User: A tryptophan sits in a short helix near the start of my target, a bacterial DUF7832 domain-containing protein. How does this 72-residue minibinder meet it?

Target: MKYDDQKWHLNDDFPMGLDEKYALTHIGFFITWIIEHNLESKLLSSKFHNEINLLKNRAITGVDFILRCCDNKLSSDDLNDTGNQFAEFYYASDQYFDDYVDLSDPHKDSIFLEPNSWDKYDEVKNIIDKRFNNWLKNSKIL

Starting binder: KEEEEEDDEDMAELSKIKNEYSKLKRQLKLLIKSMNEGGGGDEELIIIIFIMVKMKILEDIYEELKRRRRRR

A model of the two together, with the target as the first chain:
Amino acid sequence: MKYDDQKWHLNDDFPMGLDEKYALTHIGFFITWIIEHNLESKLLSSKFHNEINLLKNRAITGVDFILRCCDNKLSSDDLNDTGNQFAEFYYASDQYFDDYVDLSDPHKDSIFLEPNSWDKYDEVKNIIDKRFNNWLKNSKIL
Amino acid sequence: KEEEEEDDEDMAELSKIKNEYSKLKRQLKLLIKSMNEGGGGDEELIIIIFIMVKMKILEDIYEELKRRRRRR
């Protein structure tokens, strides 16, 4: 299953002159959060151990990681079982995209003009943390 | 391969609708802020109503396309 793909965003509404890699910014933040919580698949961690360490040290961005390791997409093969259960609940449902839009600068013409920066990641991760913790509480009751 | 390309086309269409919806939502946020700060008039109110109608139309299209995908 693909949760997201760079090419889905590369349409005529994608900002003119913007590097196409910045269609991946929101995906990159999500995979960064996944890796910081050890929710990546064993296949991903064994094959790309060095890139995971670079990402955890903030030496590369999540966009860089998606480009190097994930074939410009986010798929179920990148996540472990818990990661996939959360991504199906939060990512596939469009709740993550809604949160990302709510955090975005409304003065910018496109969501894809949001900065690929660690300051922005810190904002995004706080929301993902909240959603994940609420999801864990509700899932364990059921 | 053909099924994967058809899914990608459907997801690209849904993504385009989501992106347009998000753009309208952000424009609406700015217009409401402008009106609350005393800058608004009848013209801005008309624009707000137009944006809200357009957002509702996009929501309806998005949900219809999602229903069509479920039959797959």

Expert: The binder's first helix lies against that residue, Trp8, and runs past the target's Phe97 and Val101 to its loop around Pro106. All structures and binding effects here are computed, with nothing made or measured. Mutations are always in the binder, and the baseline is the best design so far.

User: Met11 rests on the target's Trp8, and Lys29 on its Pro106. What if both become Arg?

Expert: Predicted binding is essentially unchanged, so the baseline stays. Both arginines keep those contacts and add hydrogen bonds to the target's backbone, perhaps only replacing bonds to water.

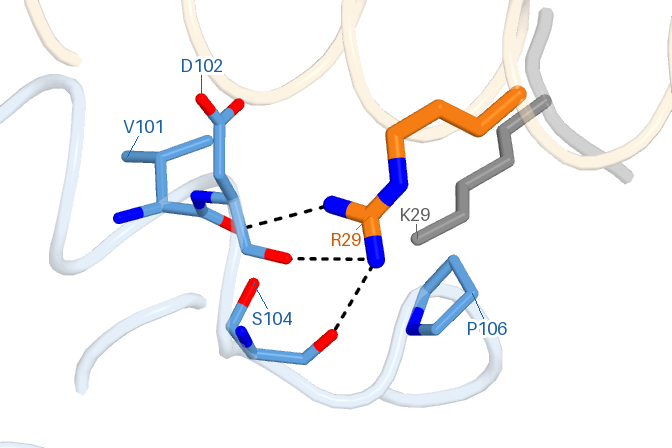
Lys29 to Arg near the target's Val101, Asp102, Ser104 and Pro106, with the old side chain gray, the new orange and target residues blue. Here and below, any dashes link polar atoms that lie close in one sampled model; the discussion ignores those that don't recur across predictions.

User: Asp8 pairs with the target's Lys2 and Lys7, while Arg26 touches its Val101, Pro106 and loop backbone. How about Asp8 to Thr with Arg26 to Tyr?

Expert: This is a far poorer predicted binder, with no reliable placement on the target. Losing the acid or crowding the loop could be responsible.

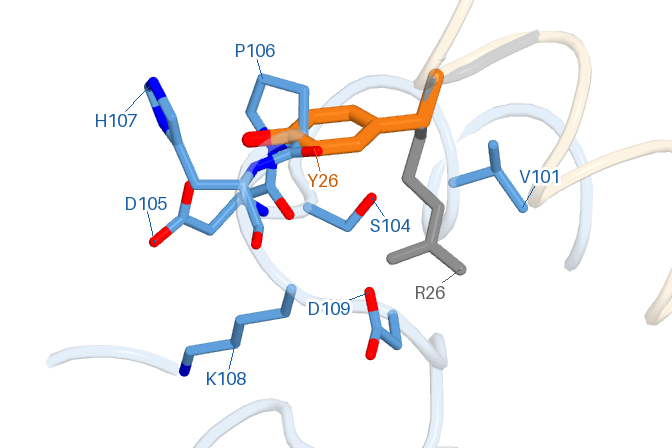
Arg26 to Tyr, overlaid beside the target's Val101 and Pro106.

User: What about Asn19 to Ser and Leu30 to Ile? Asn19 touches the target's Phe112, and Leu30 its Pro106 and His107.

Expert: Predicted binding holds level, and neither is kept. Ile30 covers the same residues. Ser19 leaves Phe112, but the binder's Lys23 gains a possibly compensating salt bridge to the target's Asp13.

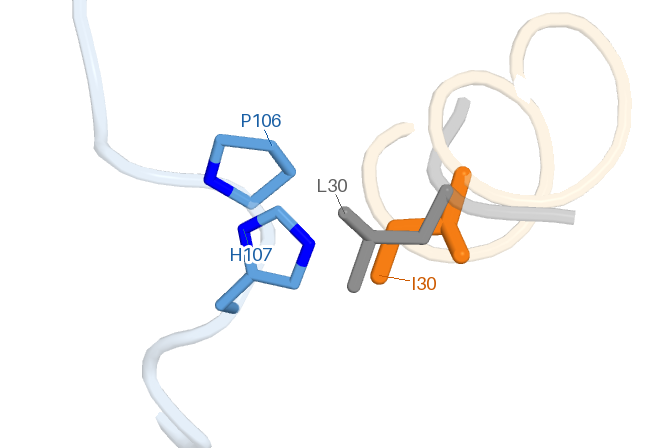
Leu30 to Ile beside the target's Pro106 and His107.

User: And Met11 to Gln, Arg26 to Tyr and Leu30 to Val, changing contacts with the target's Trp8 and Pro106 loop?

Expert: Together they are predicted to weaken binding greatly, leaving the pose uncertain. Tyr26, shared with the earlier large drop, is the likeliest suspect.

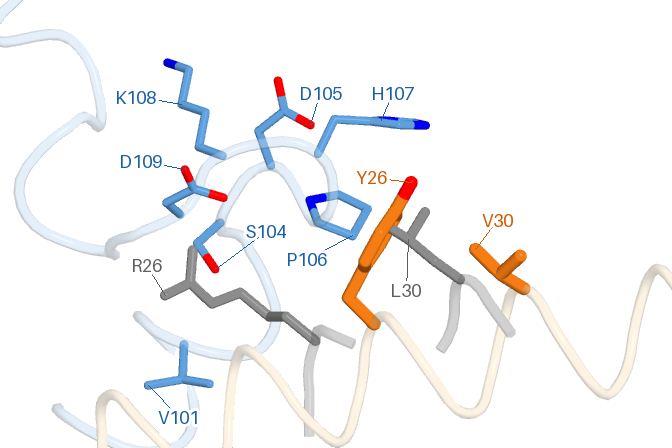
Arg26 to Tyr and Leu30 to Val along the target's Pro106 and His107.

User: Lys23 only grazes the target's Asp109. Suppose Lys23 to Thr accompanies Arg26 to Val, at the loop?

Expert: The pair is predicted to weaken binding. Thr23 remains peripheral, while Val26 contacts only the target's Pro106, probably being too short to reach further.

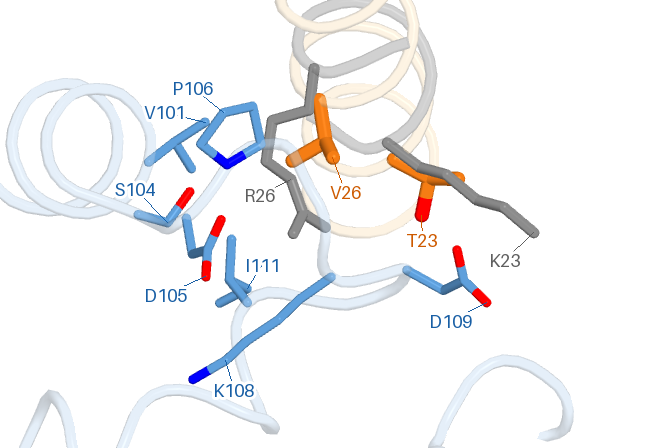
Arg26 to Val and Lys23 to Thr near the target's Pro106 and Asp109.

User: Arg26 and Leu30 both lean on the target's Pro106. What of Arg26 to Trp with Leu30 to Lys?

Expert: That makes a poorer predicted binder, without a trustworthy pose. The large ring may fit badly, or lysine may be a poor partner for proline.

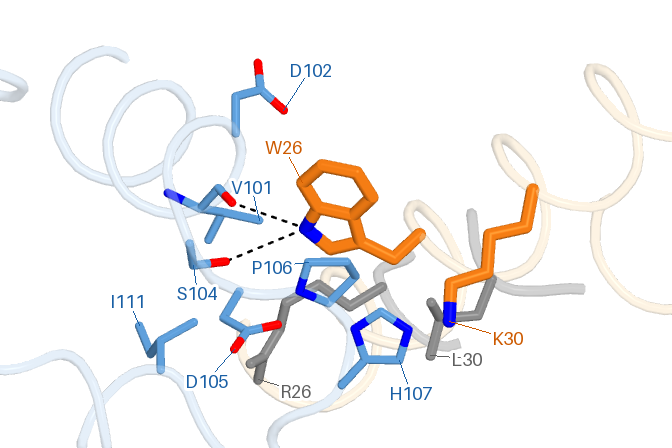
Arg26 to Trp and Leu30 to Lys around the target's Pro106 and His107.

User: How do Asp8 to Glu, by the target's lysines, and Arg26 to Leu, by its loop backbone, fare?

Expert: They are predicted to strengthen binding, and form the new baseline. Glu8 loses the target's Lys7 but keeps Lys2, and now lies against Trp8 as well as hydrogen-bonding to it. Leu26 trades backbone hydrogen bonds for packing against the target's Ser104, Pro106 and Ser110. The binder's Asn19 also gains a hydrogen bond to the target's His9. Snugger packing may explain the gain, though neither mutation is isolated.

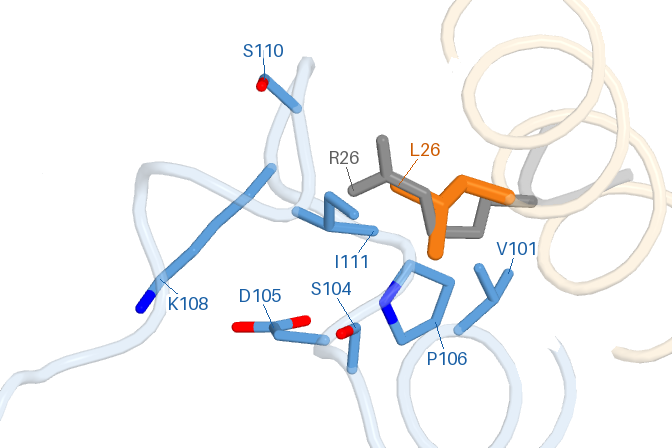
Arg26 to Leu among the target's Ser104, Pro106 and Ser110.

User: Met11 and Ser15 flank the target's Trp8, and Lys16 pairs with its Asp13. What about Met11 to Tyr, Ser15 to Leu and Lys16 to Arg?

Expert: Predicted binding weakens sharply, and no convincing complex emerges. Bulkier side chains may leave the tryptophan too little room.

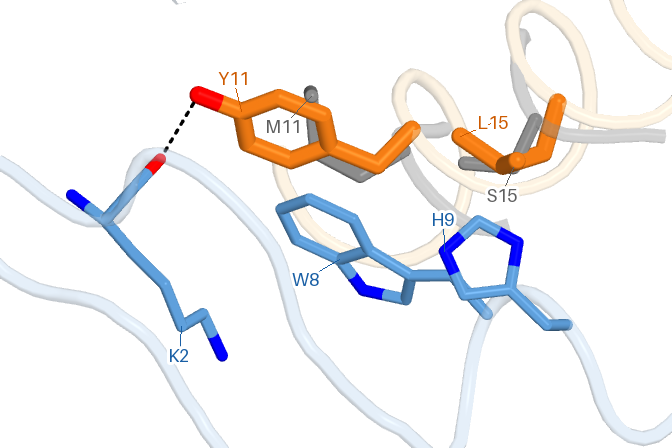
Ser15 to Leu and Met11 to Tyr around the target's Trp8 and His9.

User: Take Ala12 to Ser, Lys16 to Asp and Leu26 to Gln. The originals touch the target's Trp8, Asp13 and Pro106, respectively.

Expert: The result is a much poorer predicted binder whose position is unresolved. Two nonpolar side chains turn polar, and an acid replaces the partner of the target's Asp13; any of these could hurt.

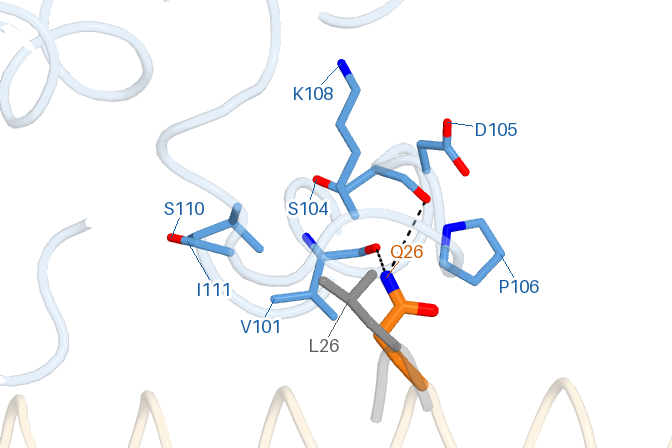
Leu26 to Gln near the target's Ser104, Pro106 and Ser110.

User: Neither Glu20 nor Tyr21 consistently touches the target. What happens with Glu20 to Gln and Tyr21 to His?

Expert: This design is a better predicted binder and becomes the baseline. Gln20 hydrogen-bonds to the target's Asp13, which loses its salt bridge to the binder's Lys16, while His21 stays out of contact. Replacing an acid with an amide plausibly suits this acidic patch, though His21 could contribute indirectly.

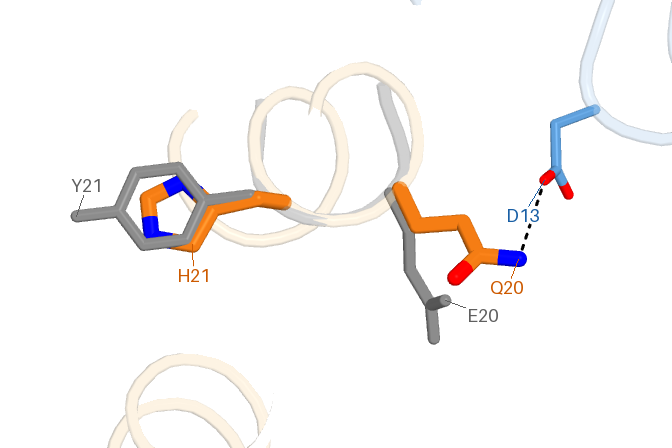
Glu20 to Gln and Tyr21 to His, with the target's Asp13.

User: Met11 and Ser15 sit on the target's Trp8; Lys29 now touches its Pro106 and bonds to nearby backbone. How about Met11 to Gln, Ser15 to Ala and Lys29 to Met?

Expert: The trio is predicted to strengthen binding, so all carry forward. Gln11 and Ala15 still meet Trp8, and Met29 lies against the target's Asp102 and Pro106 without those backbone bonds. Alanine favors helices and methionine suits a proline ring, but the credit can't be divided.

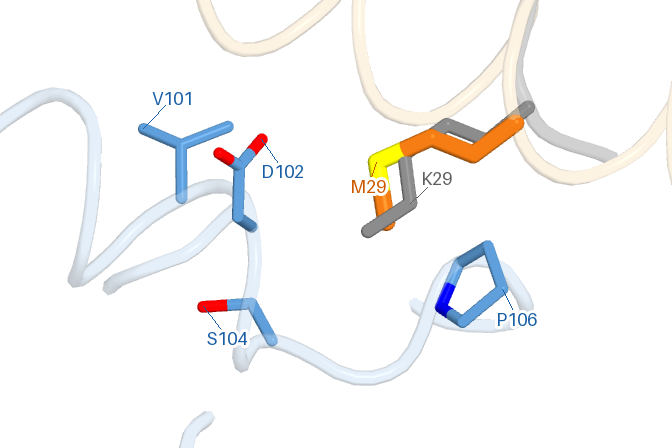
Lys29 to Met beside the target's Asp102 and Pro106.

User: Asn19 contacts the target's His9 and Phe112, and Leu30 its Pro106 and His107. What of Asn19 to Arg with Leu30 to Tyr?

Expert: Binding is predicted to weaken greatly. Tyr30 keeps the same neighbors. Arg19 gives up His9 to bond with the target's Asn11 and Asp13, and the binder's Gln20 loses its hold on Asp13. The new salt bridge may simply displace better-fitting contacts.

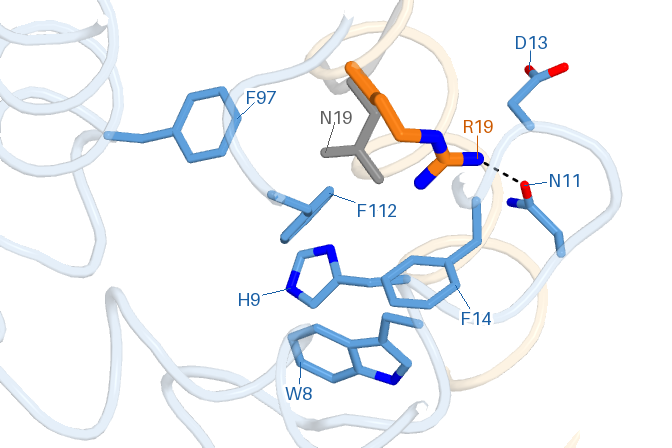
Asn19 to Arg among the target's His9, Asn11, Asp13 and Phe112.

User: Consider Gln11 to Met, Asn19 to Asp and Leu26 to Met. Gln11 meets the target's Trp8, Asn19 its His9, and Leu26 its loop, now including Ile111.

Expert: It is a poorer predicted binder. Most contacts survive, so they explain little. Asp19 still bonds to His9, but its charge may be unwelcome near the target's Asp13.

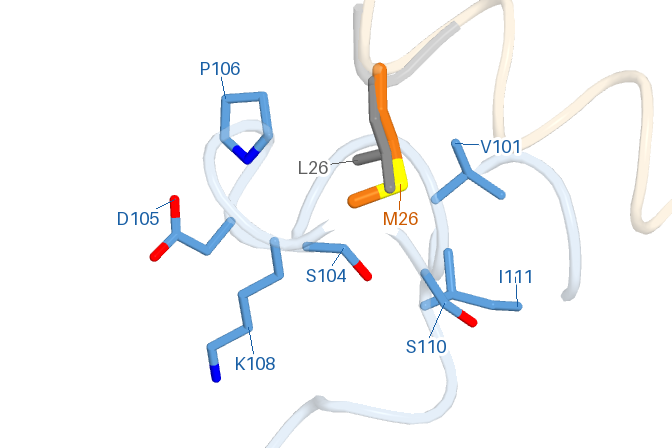
Leu26 to Met near the target's Pro106, Lys108 and Ile111.

User: Ile48 and Phe50, in the binder's second helix, make no lasting target contact. What about Ile48 to Met and Phe50 to Ser?

Expert: Predicted binding hardly moves, and the baseline stands. The replacements also stay clear of the target, which probably explains it.

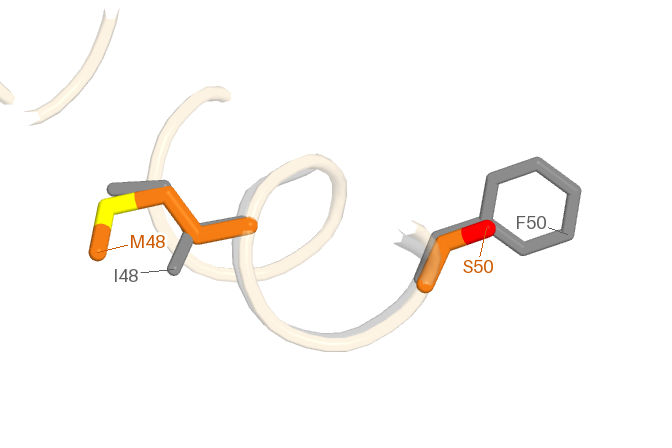
Ile48 to Met and Phe50 to Ser, with no target residue close enough to draw.

User: Gln11 touches the target's Trp8, while Leu26 and Met29 share its Pro106. Suppose Gln11 to Met, Leu26 to Arg and Met29 to Arg?

Expert: These are predicted to weaken binding. Met11 stays on Trp8, and both arginines hydrogen-bond to the target's backbone. Those bonds may not repay the cost of stripping water from charged groups.

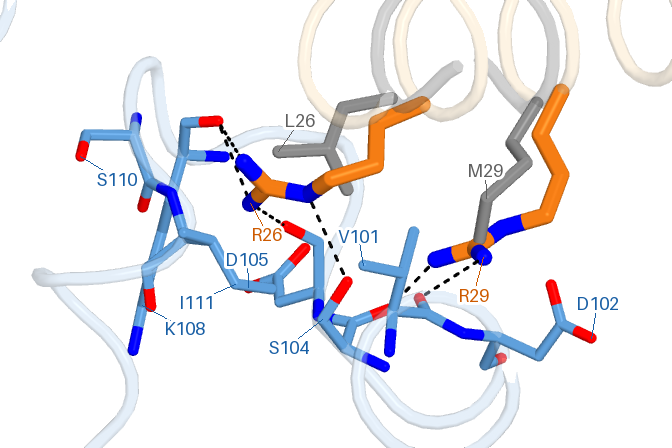
Leu26 to Arg and Met29 to Arg near the target's Val101, Ser104 and Ser110.

User: Lys18 touches the target's Phe97 and pairs with its Asp98; Tyr62 hydrogen-bonds to its Asp94. How do Lys18 to Tyr and Tyr62 to His fare?

Expert: They give a poorer predicted binder. Tyr18 replaces the salt bridge with a hydrogen bond, and His62 scarcely reaches Asp94, which pairs with the binder's Lys66. Losing a positive charge among these acids is a plausible cause.

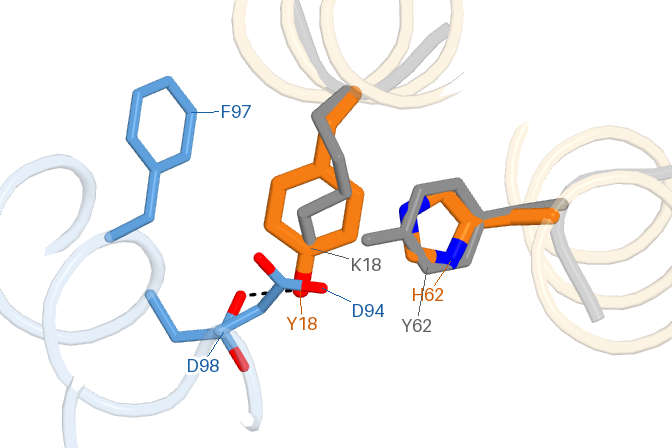
Lys18 to Tyr and Tyr62 to His beside the target's Asp94, Phe97 and Asp98.

User: And Asn19 to Thr, Ile46 to Ser and Tyr62 to His? Asn19 bonds to the target's His9, Tyr62 to its Asp94, and Ile46 has no steady partner.

Expert: Predicted binding is about the same, so none is kept. Thr19 and His62 only brush the target and Ser46 stays away, but the binder's Lys23 picks up the target's Asp13, perhaps compensating. His62 is tolerated here, pointing toward Tyr18 in the previous design.

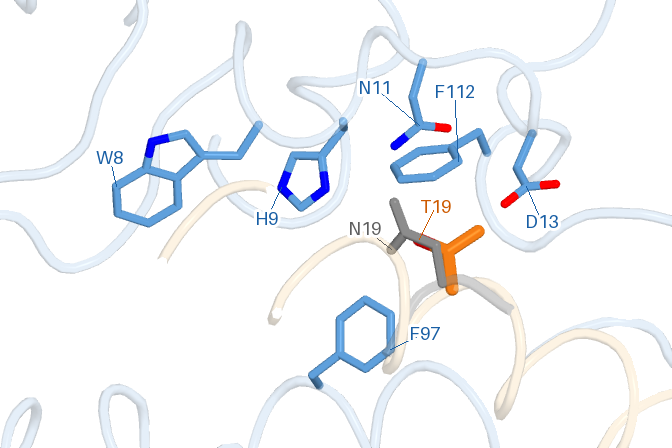
Asn19 to Thr near the target's His9, Asp13 and Phe112.

User: Glu8 engages the target's Lys2 and Trp8, and Ala15 also meets Trp8. What about Glu8 to Lys with Ala15 to Gly?

Expert: The pair is predicted to weaken binding severely. Lys8 has no stable target contact, Gly15 hardly reaches Trp8, and the binder's Ala12 loses it too. Charge reversal and a floppier helix could both loosen this end.

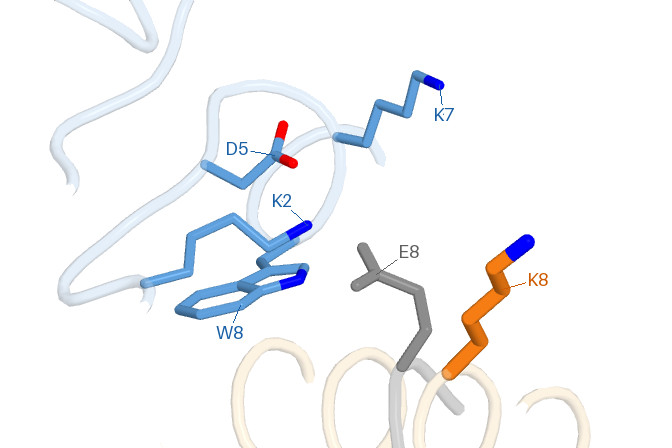
Glu8 to Lys near the target's Lys2, Asp5, Lys7 and Trp8.

User: Which design is best overall, and what does this target want?

Expert: The best combines Asp8 to Glu, Met11 to Gln, Ser15 to Ala, Glu20 to Gln, Tyr21 to His, Arg26 to Leu and Lys29 to Met. It is a far better predicted binder than the start, with a confidently modelled interface.

Final binder: KEEEEEDEEDQAELAKIKNQHSKLKLQLMLLIKSMNEGGGGDEELIIIIFIMVKMKILEDIYEELKRRRRRR

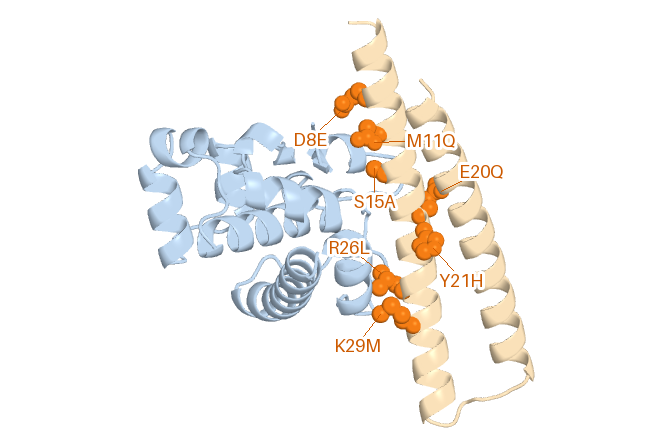
The final complex, target pale blue and binder pale orange, with side chains that differ from the start as orange spheres.

The predictions favor one helix gripping the target's Trp8 at one end and its Pro106 loop at the other. Around Trp8, they favor an acid at binder position 8 that reaches the target's Lys2, glutamine at 11, and small alanines at 12 and 15. Midway, they favor the binder's Lys18 and Lys25 facing the target's Asp98 and Asp102, and neutral polar residues at 19 and 20 near its His9 and Asp13. At the loop, they favor medium nonpolar side chains: the binder's Leu26, Met29 and Leu30.

Designs fare worse in the predictions with aromatics at binder position 26, charges at 19, leucine or glycine at 15, or no acid at 8. These mutations all came with others, so each is a suspect rather than a proven cause.